The target is phage gp6-like head-tail connector protein from Bradymonadales, possibly a single domain of it.

Target sequence: MTDIFNKLHAAVEIIFWADTRTGMLEALQEAAEPILALRAEEFGDEASRSELRYIQEILEEYSGVEGFYSSDVRNEVREALAMVLALYRREVGR

Starting nanobody, numbered sequentially like the target: QVQLVESGGALVQPGGSLRLSCAASGFSVSTVLSRWYRQAPGKEREWVAGMSSDGSYSSYEDSVKGRFTISRDDARNTVYLQMNSLKPEDTAVYYCNVRISERYWGQGTQVTVSS

In silico complex, binder last:
Amino acid sequence: MTDIFNKLHAAVEIIFWADTRTGMLEALQEAAEPILALRAEEFGDEASRSELRYIQEILEEYSGVEGFYSSDVRNEVREALAMVLALYRREVGR
Amino acid sequence: QVQLVESGGALVQPGGSLRLSCAASGFSVSTVLSRWYRQAPGKEREWVAGMSSDGSYSSYEDSVKGRFTISRDDARNTVYLQMNSLKPEDTAVYYCNVRISERYWGQGTQVTVSS
Repeated sequence: MTDIFNKLHAAVEIIFWADTRTGMLEALQEAAEPILALRAEEFGDEASRSELRYIQEILEEYSGVEGFYSSDVRNEVREALAMVLALYRREVGR
Repeated sequence: QVQLVESGGALVQPGGSLRLSCAASGFSVSTVLSRWYRQAPGKEREWVAGMSSDGSYSSYEDSVKGRFTISRDDARNTVYLQMNSLKPEDTAVYYCNVRISERYWGQGTQVTVSS
């Protein structure tokens, strides 16, 4: 739990600061390390485990994409960022 | 060898429903993240919905949440998009998409919503 919180907190801080200088895809990519370090089985509920696995699949597909931002990825990345925040909010409320 | 074939596009009245199908061959839909995209005339193609490879999680673009549902039938190797409460703004060519080593697209299926 504490380890999960620290990793989610690190990801959210990266995403928060990216709002002042970069696009949403770059923000998700910069948060990749703490997100990919999470293990789904450590979460106590199936909804969180499924959500994390999906986020991690998206990150793996967008690894190495730089400076590119288009309508093909914009809405999916926005949803992925929202899911990271949702995971974090759930962990804070525990 | 990888193929995706979309079907089910039609002309429908506002408020109507359609189910699109994406029949896959050359791979199993259960091994990849599945996505639906759409492209309206004069607009860029946009992501609509995605489903995790294990089928346990699905995500949607804001304007279709609560109206569209992505699903699949592993036995038929087919991905679906159920579209309810259709609006004129949903008029587009709809494409399914997967990434294996590279991205593959179907030919698209036209959905038209008009009175």

All structures and outcomes here are model-based predictions, and none has been tested experimentally.

The first step, R99→N in the binder's CDR3, seemed to favor complex formation in the model. R99 had rested against target E61 and hydrogen-bonded to its backbone. The shorter, neutral asparagine lay against target E61 and F68, while binder R103 gained a salt bridge to target D72, which may have helped. This became the best design so far.

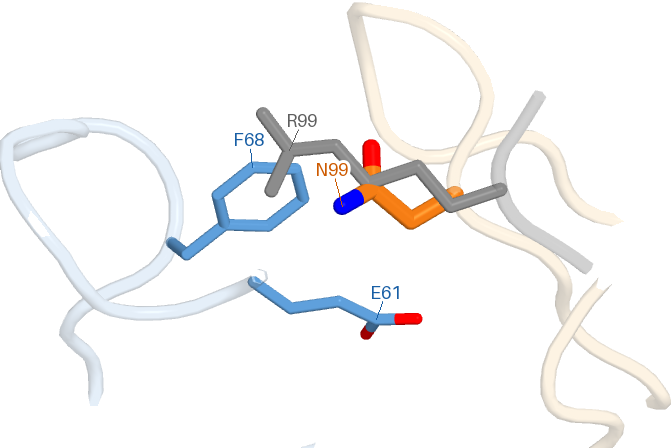
R99→N near target E61 and F68, with the old side chain gray, the new one orange and target residues blue. Dashes in these pictures mark polar contacts in a single prediction; the discussion ignores those that don't recur across predictions.

Following S34→M in CDR1 and Y57→G in CDR2, predicted binding was enhanced. Position 34 made no lasting contact before or after. Y57 had covered target S50, E51, Y54 and M83, whereas glycine only grazed S50, R53 and Y54. The binder shifted: its W47 gained packing and a hydrogen bond with target Y54, and its Y37 bonded to the backbone of target D72, though its E44 let go of target S71. Both mutations were carried forward, with neither credited alone.

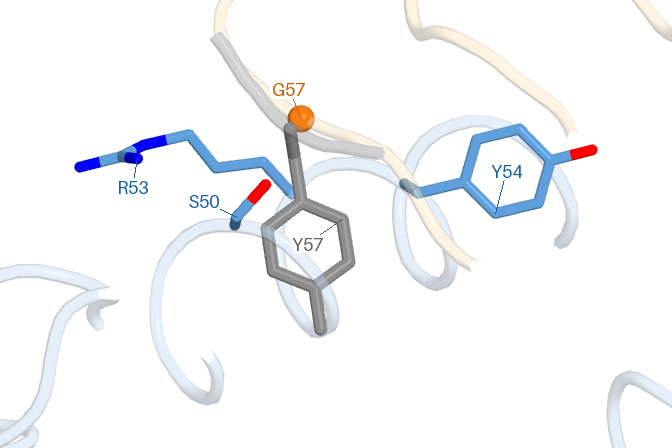
Y57→G near target S50, R53 and Y54, with the old binder laid onto the new pose.

With V32→G and L33→N in CDR1, predicted binding deteriorated, so both were dropped. V32 had merely brushed target E57, and glycine lost that touch. L33 had sat against target Y54, E57 and I58, but asparagine kept only Y54. Lost packing or a floppier loop could be responsible.

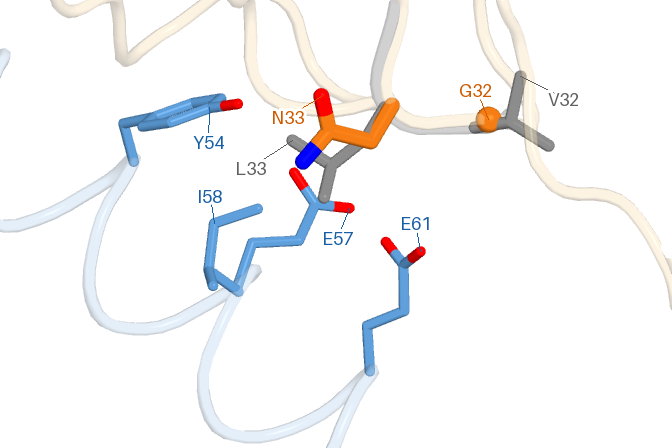
L33→N and V32→G near target Y54, E57, I58 and E61.

Swapping in G57→F left an about equally good predicted binder, and glycine stayed. The ring covered target S50, E51, Y54 and M83, as tyrosine had, but the pose shifted and binder W47 lost its hold on target Y54. The gains and losses may have cancelled, and removing an aromatic ring looked insufficient to explain the earlier improvement.

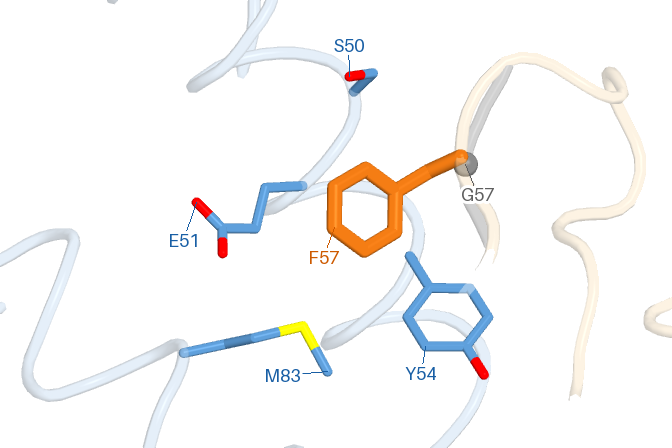
G57→F near target S50, E51, Y54 and M83, with the old binder laid onto the new pose.

Relative to the best design so far, L33→F with R35→K in CDR1 seemed to strongly disfavor complex formation, and no reliable pose emerged. The pair put a bulky ring where leucine met target Y54, E57 and I58, and replaced the arginine that formed salt bridges with target E61 and E76. Neither was kept.

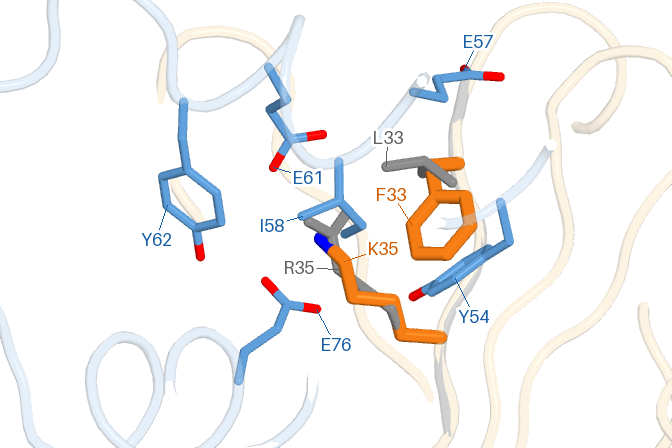
L33→F and R35→K near target Y54, E57, I58, E61 and E76, with the variant laid onto the earlier pose.

Following R35→K with R103→N in CDR3, predicted binding was reduced, and the pair was discarded. Lysine preserved the salt bridges to target E61 and E76. N103 lost arginine's hydrogen bond to target Y62 and salt bridge to E76, and binder N99 lost a hydrogen bond to target E61. Since a pose survived with K35, F33 became the likelier cause of the previous collapse.

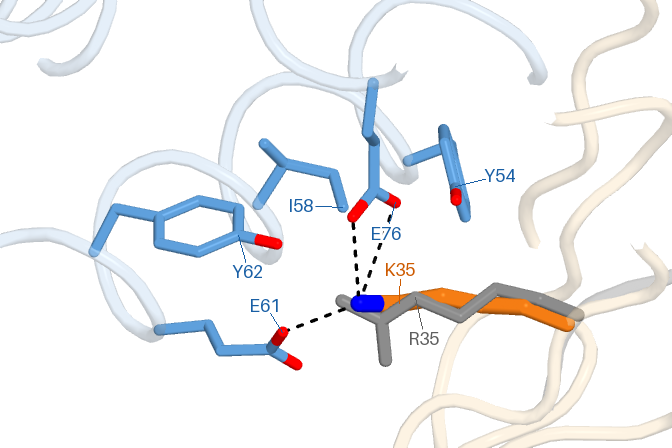
R35→K near target Y54, I58, E61, Y62 and E76.

For L33→F with S59→R in CDR2, predicted binding deteriorated sharply, leaving no credible complex. S59 had hydrogen-bonded to target E51 and nestled against Y54 and M83, where arginine may be too long. Phenylalanine at 33 was again a suspect, though never tested alone. Both were dropped.

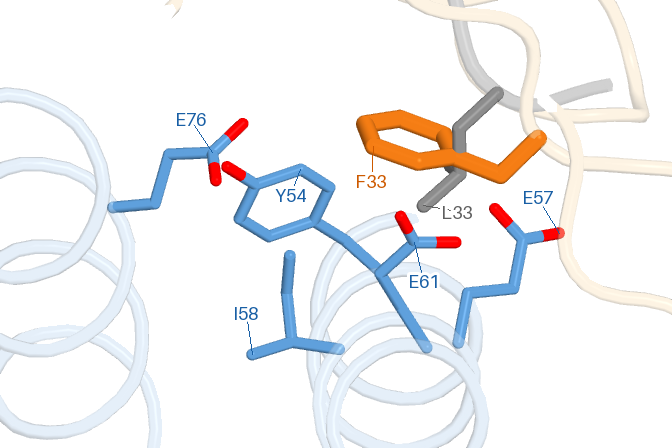
L33→F near target Y54, E57, I58, E61 and E76.

Swapping in G57→L and S59→D gave a much weaker predicted binder with no dependable pose, and neither stayed. Position 57, near target S50, R53 and Y54, had already accepted a large side chain. That pointed toward aspartate, which would place a negative charge beside target E51, serine's former partner.

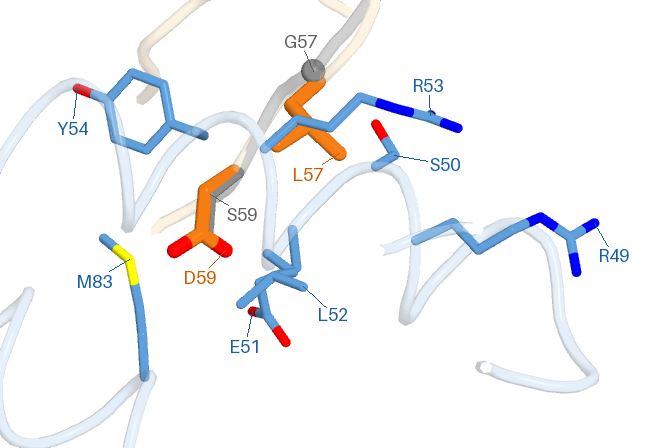
G57→L and S59→D near target S50, E51, R53, Y54 and M83, with the variant laid onto the earlier pose.

S56→L with S59→Q, both in CDR2, seemed to disfavor the modelled complex and were set aside. Position 56 traded a backbone hydrogen bond with target R53 for one with S50, and leucine leaned on R53. Glutamine still touched target E51, Y54 and M83 but lacked serine's hydrogen bond to E51, a plausible cost.

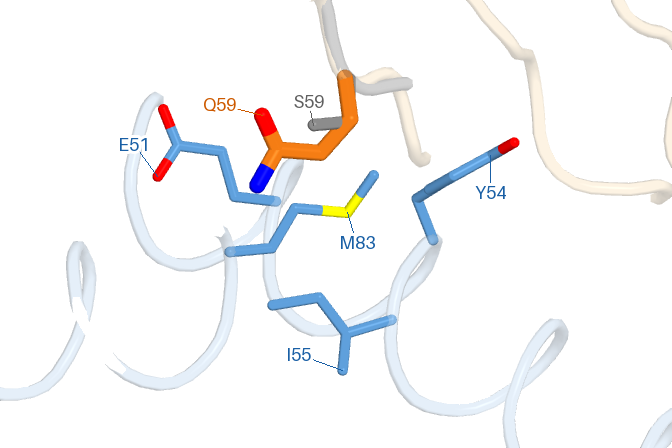
S59→Q near target E51, Y54, I55 and M83.

Following L33→S, predicted binding was essentially unaltered, and leucine was retained. Serine exchanged the packing on target Y54, E57 and I58 for a hydrogen bond to E57, while binder W47 gained one to target E76. Hydrophobic bulk at 33 therefore looked dispensable, so lost packing alone was a poor explanation for the G32/N33 result.

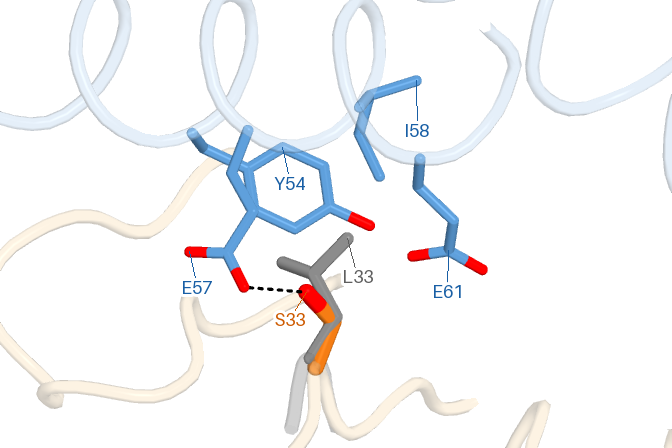
L33→S near target Y54, E57, I58 and E61.

For L33→V with S52→N in CDR2, predicted binding fell steeply, with no trustworthy pose, and both were rejected. S52 had only skimmed target R53, Y54 and E57. Since position 33 could shrink to serine, crowding by N52 was a reasonable guess, although branched valine might also fit poorly.

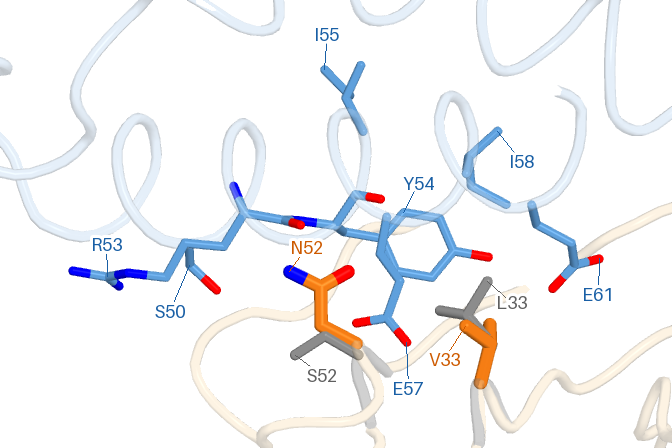
L33→V and S52→N near target R53, Y54, E57 and I58, with the variant laid onto the earlier pose.

Swapping in G50→A and S52→A in CDR2 left a far weaker predicted binder that found no convincing pose. Both original residues lay lightly against target Y54, so their contacts hardly explained this. A methyl at 50 may have crowded that ring, or the serine hydroxyl may have supported the loop. Neither mutation was kept.

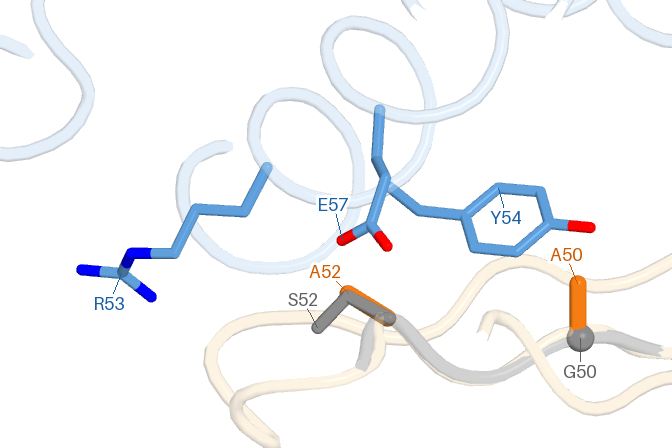
G50→A and S52→A near target R53, Y54 and E57, with the variant laid onto the earlier pose.

Relative to the best design so far, G57→Y with N99→Y seemed to strongly disfavor complex formation, yielding no reliable pose, and both were dropped. Tyrosine at 57 had been accommodated in the starting design. Suspicion thus fell on Y99, a rigid ring replacing the asparagine that hydrogen-bonded to target E61.

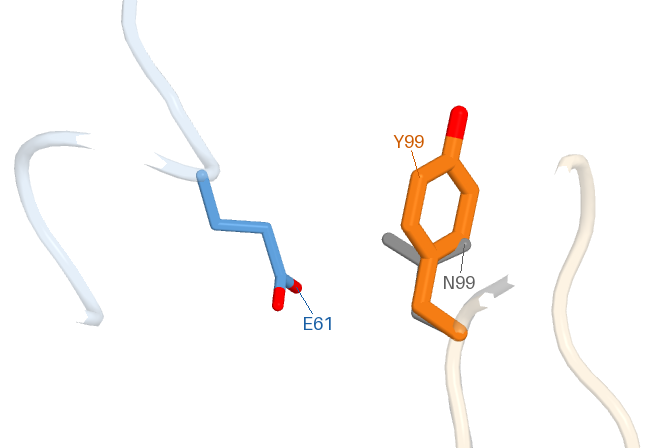
N99→Y near target E61, with the variant laid onto the earlier pose.

Following S52→P, predicted binding was greatly reduced, so serine stayed. Proline pressed on target R53, while binder S58 lost its backbone and side-chain hydrogen bonds to target S50 and binder L33 lost contact with target E57. Proline's constrained backbone probably distorted CDR2, showing how a residue with little direct contact can matter.

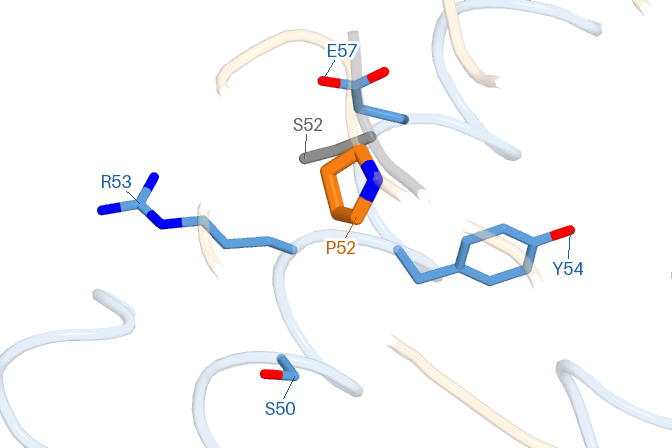
S52→P near target S50, R53, Y54 and E57.

For R103→E, predicted binding persisted about unchanged, and the mutation was not adopted. Glutamate gave up the links to target Y62 and E76 and hydrogen-bonded to S70, despite sitting near the negative D72. Positive charge at 103 looked optional, which hinted that K35 contributed to the K35/N103 loss.

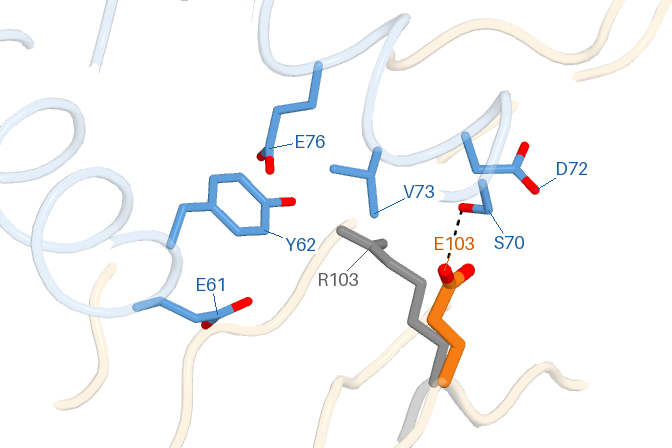
R103→E near target Y62, S70, D72 and E76.

Swapping in S56→R left an equally good predicted binder, so S56 remained. The backbone hydrogen bond to target R53 gave way to packing against that like-charged residue, and binder R103 gained a salt bridge to target E61. These effects may have offset one another.

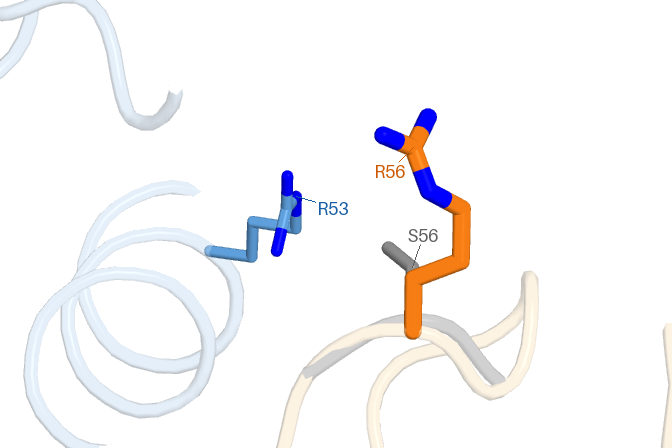
S56→R near target R53.

R35→Y seemed to strongly disfavor the modelled complex, leaving no credible pose, and was rejected. Tyrosine could not replace arginine's salt bridges to target E61 and E76, and its ring may have been too bulky there. As a lone mutation, it tied the loss directly to position 35.

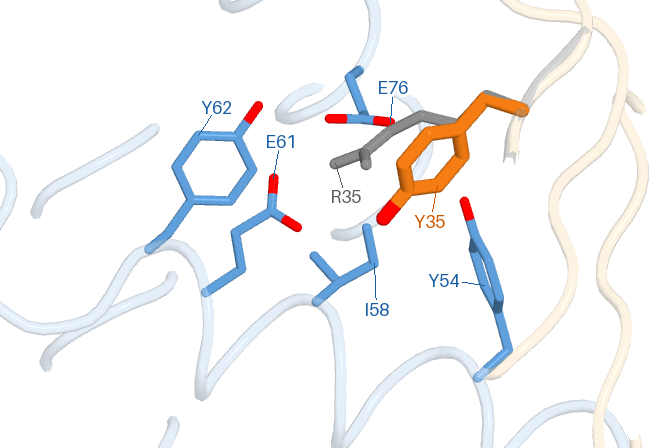
R35→Y near target Y54, I58, E61, Y62 and E76, with the variant laid onto the earlier pose.

The overall best design came from the second step and carried S34→M, Y57→G and R99→N. It was predicted to bind far better than the start, with a confidently modelled interface.

Final sequence: QVQLVESGGALVQPGGSLRLSCAASGFSVSTVLMRWYRQAPGKEREWVAGMSSDGSGSSYEDSVKGRFTISRDDARNTVYLQMNSLKPEDTAVYYCNVNISERYWGQGTQVTVSS

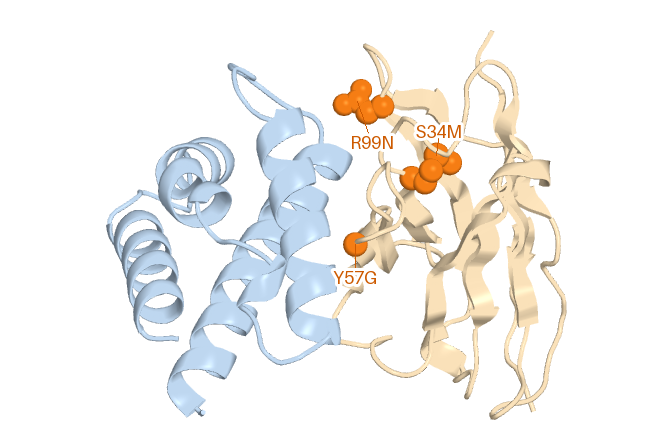
The final complex, with the target pale blue, the binder pale orange and side chains differing from the start as orange spheres.

Against this helical, largely acidic surface, the predictions favor arginine at binder position 35, bridging target E61 and E76, and asparagine at 99, hydrogen-bonding to target E61. They favor a compact CDR2 with G50, S52 and S59 retained, S53 bonding to target E57, S58 to target S50 and S59 to target E51. The framework also carried the modelled interface, though it was never mutated: W47 lay on target Y54, E79 and M83, while Y37, R45 and W105 gathered around target D72.

There was latitude for leucine or serine at binder position 33, serine or arginine at 56, glycine or phenylalanine at 57, and arginine or glutamate at 103. The predictions argue most directly against tyrosine at 35 and proline at 52. On the weaker evidence of paired mutations, they also discourage aromatic rings at 33 or 99, lysine at 35, larger or charged residues at 59, and other changes at 50 or 52.